# Side-chain replacements in a minibinder against uracil-DNA glycosylase

The target is uracil-DNA glycosylase from *Escherichia coli*.

Target sequence: ANELTWHDVLAEEKQQPYFLNTLQTVASERQSGVTIYPPQKDVFNAFRFTELGDVKVVILGQDPYHGPGQAHGLAFSVRPGIAIPPSLLNMYKELENTIPGFTRPNHGYLESWARQGVLLLNTVLTVRAGQAHSHASLGWETFTDKVISLINQHREGVVFLLWGSHAQKKGAIIDKQRHHVLKAPHPSPLSAHRGFFGCNHFVLANQWLEQRGETPIDWMPVLPAESE

Starting binder: RPYFSDEEIERLGKRILAVGKKIKEQGSKEELSEEYKEIAGKLNSMLESGNATAKQLKMIQDVIEDLENQ

Here is the predicted structure of the unmutated complex.
Amino acid sequence: ANELTWHDVLAEEKQQPYFLNTLQTVASERQSGVTIYPPQKDVFNAFRFTELGDVKVVILGQDPYHGPGQAHGLAFSVRPGIAIPPSLLNMYKELENTIPGFTRPNHGYLESWARQGVLLLNTVLTVRAGQAHSHASLGWETFTDKVISLINQHREGVVFLLWGSHAQKKGAIIDKQRHHVLKAPHPSPLSAHRGFFGCNHFVLANQWLEQRGETPIDWMPVLPAESE
Amino acid sequence: RPYFSDEEIERLGKRILAVGKKIKEQGSKEELSEEYKEIAGKLNSMLESGNATAKQLKMIQDVIEDLENQ
Repeated sequence: ANELTWHDVLAEEKQQPYFLNTLQTVASERQSGVTIYPPQKDVFNAFRFTELGDVKVVILGQDPYHGPGQAHGLAFSVRPGIAIPPSLLNMYKELENTIPGFTRPNHGYLESWARQGVLLLNTVLTVRAGQAHSHASLGWETFTDKVISLINQHREGVVFLLWGSHAQKKGAIIDKQRHHVLKAPHPSPLSAHRGFFGCNHFVLANQWLEQRGETPIDWMPVLPAESE
Repeated sequence: RPYFSDEEIERLGKRILAVGKKIKEQGSKEELSEEYKEIAGKLNSMLESGNATAKQLKMIQDVIEDLENQ
């Protein structure tokens, strides 16, 4: 089970016509001069940084940030030097209030969470610049439904943090006996005061992991070492 | 040219404030809750895009503040 990889479990799904058509549509749009985020090399970063067997926590996003320089293939995360988006700032506020010793970082780059087993998965993996949800009708959600289903099937004891109605609908298939599902409103400033603040999800996720004998997540996001 | 219309942001802001007030007064009904979430999603997308002007960001922040005070 822990030796299975994304390659092993997604091989057949990646041959399906809907998935090939999705990739072809995105490639065609890029070739026609449409700016699409994230860059092609980053589209699948969530899977690259967090292998199936290493997944401890899943956090679902909807689609990538559509502003220049923001998206790099991890939900909620922006590249170093990019302004911290308000939803992530609210996640940091909850962390400040609930994790002893957490101090707000000056960046929004969450690679260090992903490398510890936090799958930061958008349900739609591309977006046209400036046009939120512009690729929602492509086959990305079919693909990410399959990803969630495969985690549900092949893993046990994974924590799912389902923030907002979209994430909660996507996570409806998750076996609550098999996995730990935590629900709250979305961290957006438009909804966070309606129950995201005080939800304690970062602490609860670590309590669950520790109860299972697993290393908890160090939620302090750190930048990678300087270039080599 | 701005990516977003000031007039659209003003319209969405007025509507989400009205819906939020109705929820407080009448309780949460499915239609009101869904309308609130739809408008909130649109405003959040603008807020987080990096493409809003300084004026537009202030308009959205004022709506957020007003919602918090309801």

Every structure and outcome here is a computed prediction, with no laboratory measurement behind it.

## 1. N51L

For the binder in complex with the target, N51L is predicted to enhance affinity. Binder loop residue Asn51 grazes target His66, Gly67, Pro68 and Gly130, and leucine makes similar light contacts. A nonpolar side chain may suit Pro68 better, though the contacts hardly show why. This design becomes the reference.

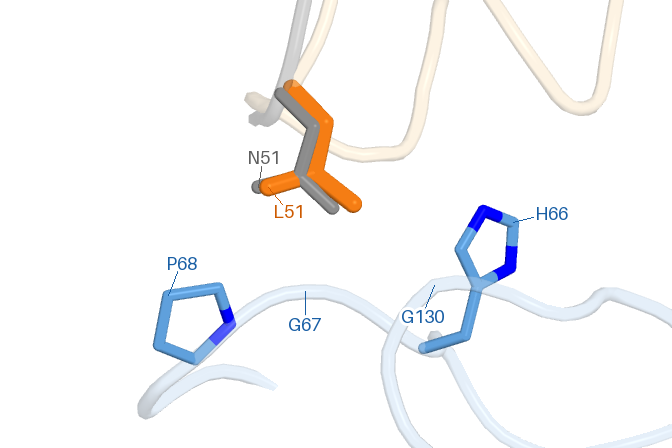
N51L beside target His66, Gly67, Pro68 and Gly130, with the old side chain gray, the new one orange and the target blue. Throughout, dashed lines are the polar contacts of just the one model drawn; the text goes by what most predictions agree on, which may be fewer bonds.

## 2. K22E+S33V

The binder with K22E+S33V is a slightly weaker predicted hit than the reference. Neither helical position holds a steady target contact, before or after. The cost may be indirect: binder Tyr36 and Leu43 lose contacts with target Leu190, and binder Ile64 with target Pro189.

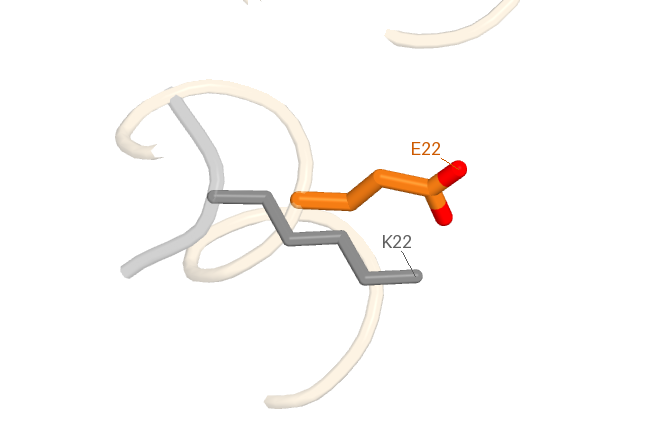
K22E, with no target residue near enough to draw.

## 3. F4T

The F4T mutant is classed as affinity-enhancing in the prediction. Phe4, in the binder's N-terminal loop, only brushes target His66, and threonine has no lasting contact. Neighbouring binder Tyr3, however, now rests against His66 and hydrogen-bonds to it, so removing one ring may make room for the other. F4T joins the reference.

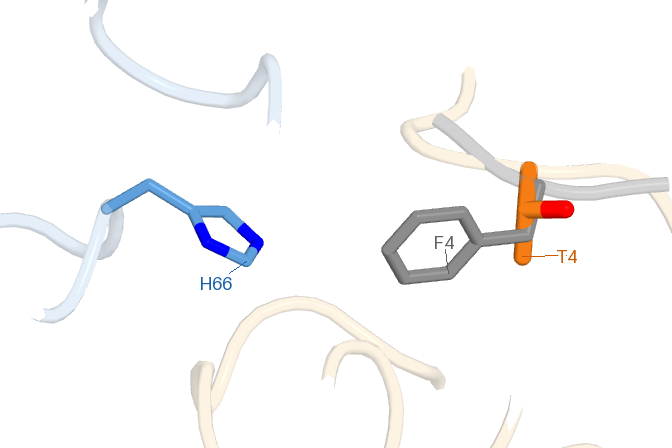
F4T beside target His66.

## 4. S45W+L51S

In the complex, S45W+L51S is predicted to reduce affinity sharply. Ser45, on binder helix 2, lightly touches target His66, Ala132 and His133, while binder Leu51 now lies against target Gly67 and Pro68. The variant cannot be placed reliably. Crowding by tryptophan or the loss of leucine's nonpolar surface could be responsible.

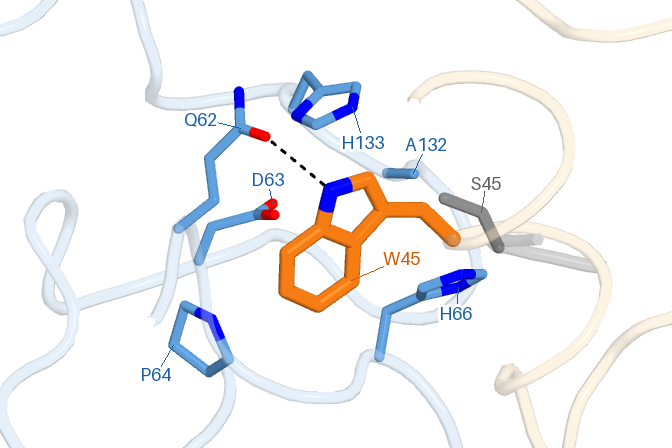
S45W among target Gln62, Asp63, Pro64, His66, Ala132 and His133.

## 5. S45K+E68T

With S45K+E68T, the binder is a weaker modelled hit than the reference. It adopts a different pose, in which its Lys45 has no steady partner. Position 68, on binder helix 3, leaves target His193 and merely grazes target Pro17. Either replacement could drive the move.

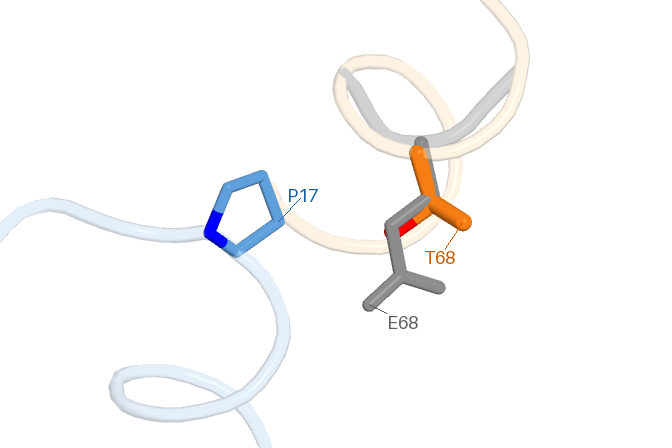
E68T near target Pro17, with the old binder laid onto the new pose.

## 6. E48D+L51N

The E48D+L51N mutant is computed to be strongly affinity-reducing. Glu48, on binder helix 2, nestles against target Tyr65, Pro86 and Ser87, hydrogen-bonding to that serine's side chain and backbone. Aspartate shortens its reach, while asparagine undoes the earlier favorable replacement at binder position 51. Both may contribute, but there is no dependable pose to inspect.

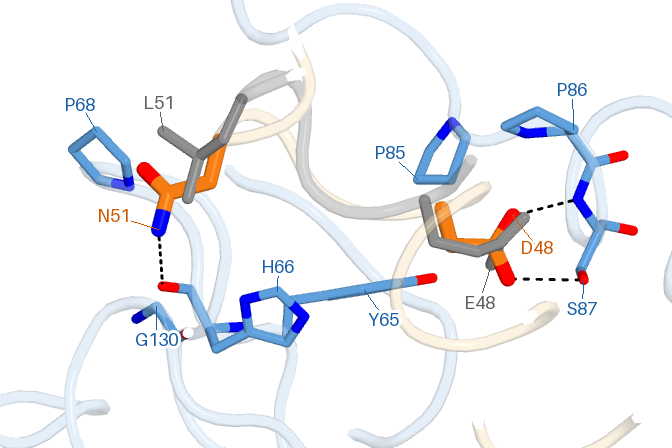
E48D+L51N with target Tyr65, His66, Pro68, Pro85, Pro86, Ser87 and Gly130.

## 7. S5D

For the complex, S5D is expected to lower affinity greatly. Binder loop residue Ser5 has no persistent target contact, yet with aspartate there the binder's placement becomes uncertain. The contacts do not explain this.

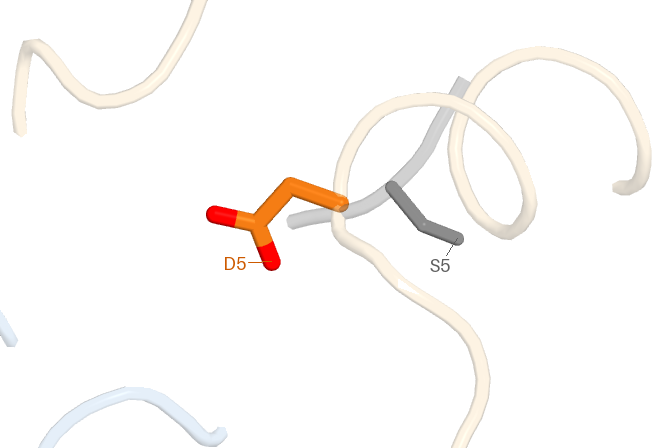
S5D, with the old binder laid onto the new pose and no target residue near enough to draw.

## 8. E48Q+I64T

The binder carrying E48Q+I64T is a far weaker predicted hit than the reference. Glutamine removes the charge facing target Ser87. Threonine puts a smaller, polar group where Ile64, on binder helix 3, covers target Pro189 and Leu190. No reliable pose emerges, and the two effects cannot be separated.

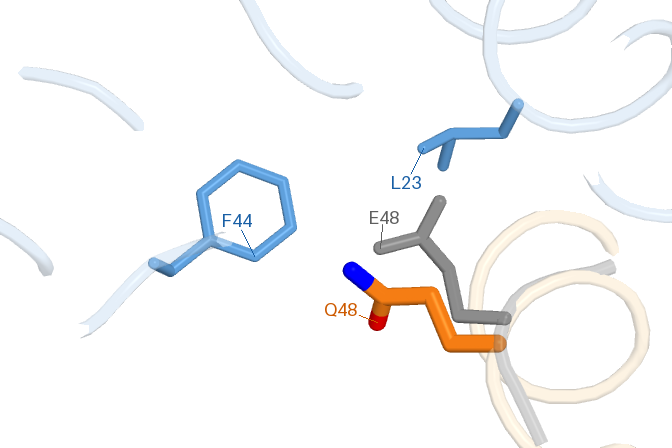
E48Q near target Leu23 and Phe44, with the old binder superposed on the new pose.

## 9. D6E+E48D

The prediction classes D6E+E48D as affinity-reducing. Position 6, on binder helix 1, has no steady contact in either form. Binder Asp48 keeps the hydrogen bonds to target Ser87, but the pose shifts: binder Lys42 meets target Ala132 and His133, while binder Tyr3 leaves target His66 and Gly130. The binder may be moving to accommodate the shorter acid.

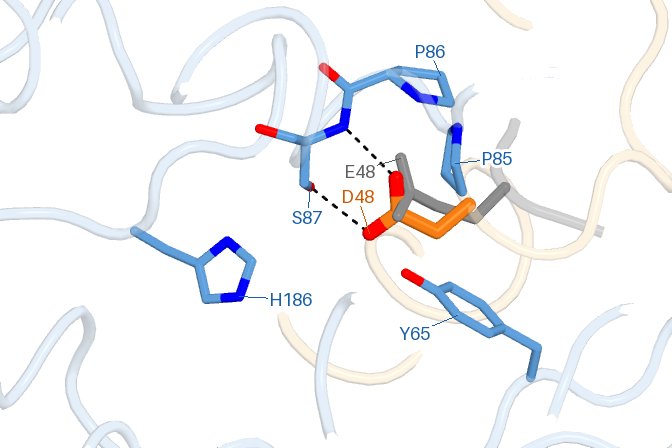
E48D with target Tyr65, Pro85, Pro86, Ser87 and His186.

## 10. L47K+S49N

In the modelled complex, L47K+S49N reduces affinity severely. On binder helix 2, Leu47 contacts target Pro86 and Pro189, and binder Ser49 sits against target His66. The variant finds no convincing pose. A charge between two proline rings is plausibly costly, although the larger asparagine may also matter.

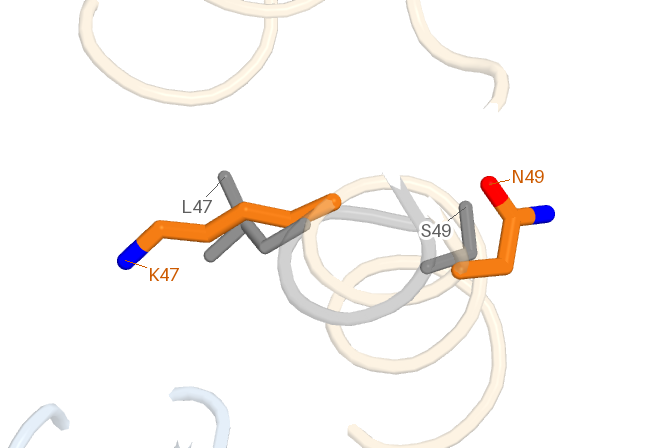
L47K+S49N, with the old binder laid onto the new pose and no target residue in drawing range.

## 11. N44I

The N44I binder is a much weaker computed hit than the reference. Asn44, on binder helix 2, fits against target Ser188 and hydrogen-bonds to it; with isoleucine, the pose is unresolved. The lost bond, the branched bulk or both could account for this.

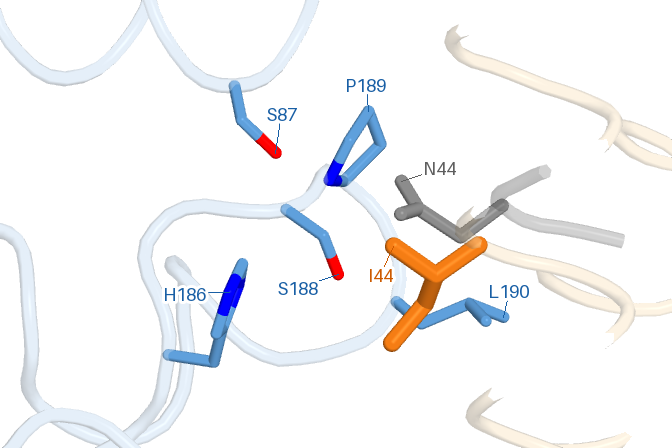
N44I with target Ser87, His186, Ser188, Pro189 and Leu190.

## 12. L47I

The L47I mutant is predicted to be affinity-reducing. Like leucine, binder Ile47 contacts target Pro86 and Pro189. Since the partners are unchanged, the difference may lie in shape, with branching nearer the backbone fitting the site or the helix less well.

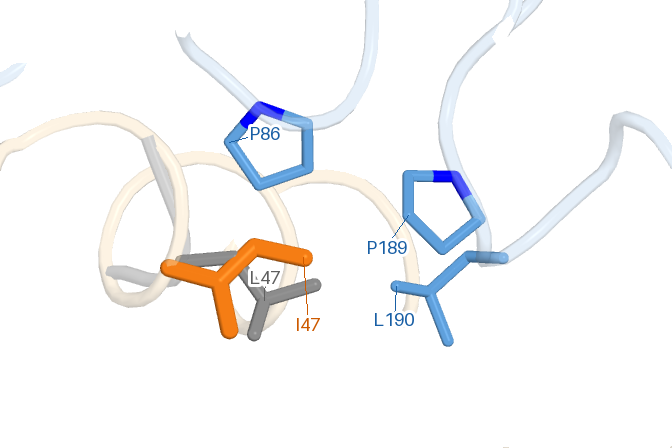
L47I beside target Pro86, Pro189 and Leu190.

## 13. S49G+E68K

Against this target, S49G+E68K lowers predicted affinity. Binder Lys68 still lies against target His193, but binder Gly49 only skims target His66. Binder Tyr3 trades His66 for target Gly130 and Gln131 contacts, and binder Leu51 loses target Gly67. Glycine may loosen this end of helix 2, though its effect is not isolated.

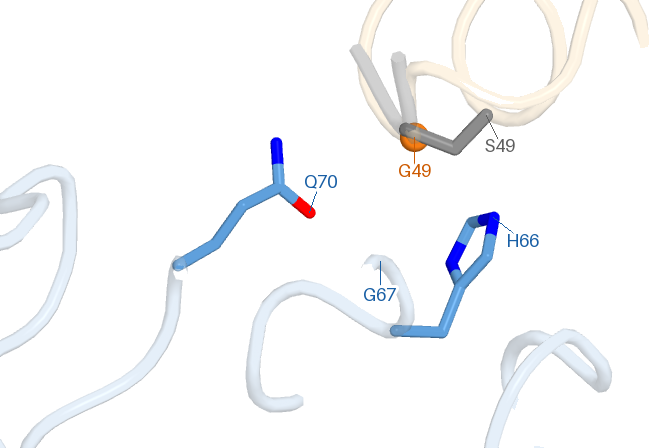
S49G near target His66, Gly67 and Gln70.

## 14. E48D

With E48D alone, the binder is a far weaker predicted hit than the reference. Its Asp48 retains the hydrogen bonds to target Ser87 but swaps target Pro86 for Pro85, and binder Tyr3 again loses target His66 and Gly130. The charge is unchanged, so glutamate's length probably lets both patches engage at once.

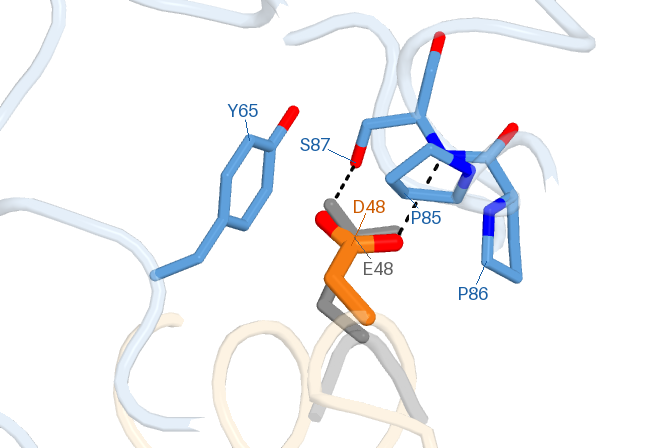
E48D with target Tyr65, Pro85, Pro86 and Ser87.

## 15. K37D+E68K

The K37D+E68K mutant is computed to be strongly affinity-enhancing. On binder helix 2, Lys37 simply leans on target Ser165, whereas aspartate also hydrogen-bonds to its side chain and backbone. A short carboxylate is a good acceptor for such donors. Binder position 68 stays against target His193. The new bonds are a plausible cause, but the replacements arrive together, and both enter the reference.

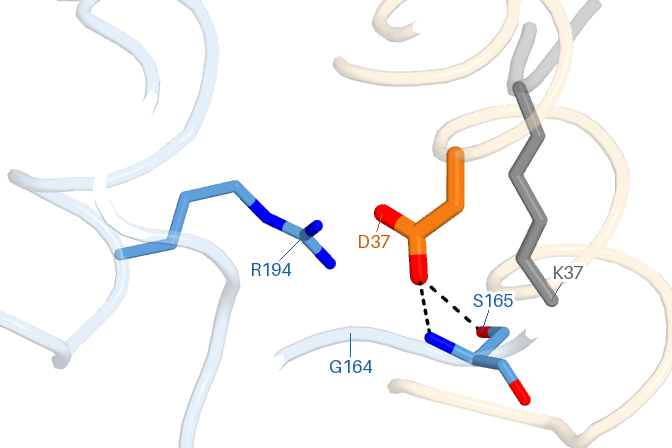
K37D with target Gly164, Ser165 and Arg194.

## 16. S28E+N44V

In the complex, S28E+N44V is predicted to be roughly affinity-neutral. Binder loop position 28, previously unengaged, forms a salt bridge with target Arg194. Binder Val44 still touches target Ser188 but loses the hydrogen bond. The effects may cancel, or this reference may tolerate a small valine better than the earlier one did isoleucine. Neither replacement is kept.

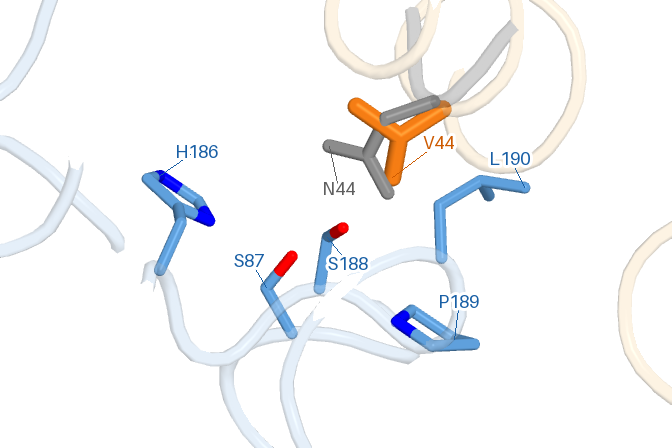
N44V with target Ser87, His186, Ser188, Pro189 and Leu190.

## 17. S33V+K68E

The binder with S33V+K68E is a slightly stronger modelled hit than the reference. Its position 33 gives up a backbone hydrogen bond to target Ser165 for glancing contacts with target Ser165 and Arg194, while binder Glu68 stays against target His193. These contacts do not explain the gain. Lys68 appears dispensable, however, which points to Asp37 as the earlier benefit. This design becomes the reference.

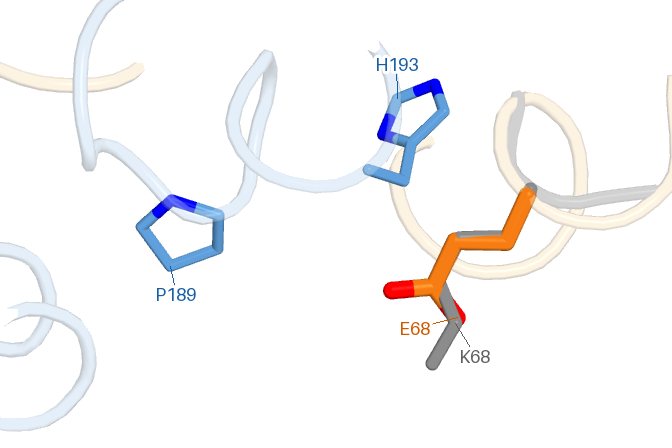
K68E beside target Pro189 and His193.

## 18. R1S+Y3S

The prediction classes R1S+Y3S as about affinity-neutral. Binder position 1 has no steady partner either way, and serine at position 3 loses the tyrosine's contacts with target His66 and Gly130. Those contacts therefore seem unnecessary in this background. The reference is unchanged.

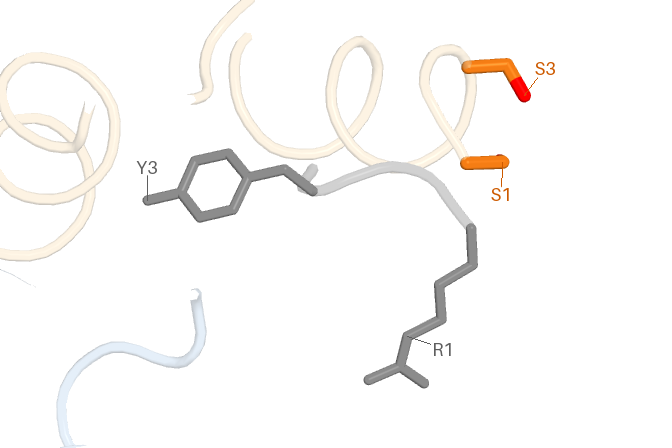
R1S+Y3S, with the old binder superposed on the new pose and no target residue near enough to draw.

## What the predictions favor

The best overall is design 17, which differs from the start by F4T+S33V+K37D+N51L. It is predicted to bind far better than the start, with a confidently modelled interface.

Final binder: RPYTSDEEIERLGKRILAVGKKIKEQGSKEELVEEYDEIAGKLNSMLESGLATAKQLKMIQDVIEDLENQ

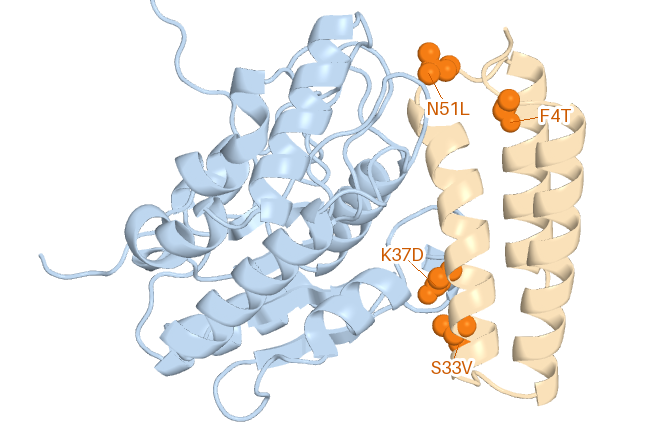
The final complex, with the target pale blue, the binder pale orange and side chains that differ from the start as orange spheres.

The predictions favor an interface carried by binder helix 2, with acids matched to two target serines: Asp37 for target Ser165 and the longer Glu48 for target Ser87. Between them, binder Leu47 fits target Pro86 and Pro189, and binder Asn44 bonds to target Ser188, although valine is tolerated alongside S28E.

Binder Ala40, Leu43 and Ile64 give nonpolar cover to the target's Pro189–Leu190 stretch, and binder Tyr36 bonds to its backbone, though none is tested alone. At the edges of the binder's interface, Leu51 and Thr4 are favored, and position 68 accepts glutamate or lysine.

The replacements to avoid on predicted affinity are E48D, L47I, N44I and, for no evident reason, S5D. Bulky residues at binder position 45, a charge at 47, a neutral amide at 48, glycine or asparagine at 49 and a polar residue at 64 are also suspect, but appear only in paired replacements.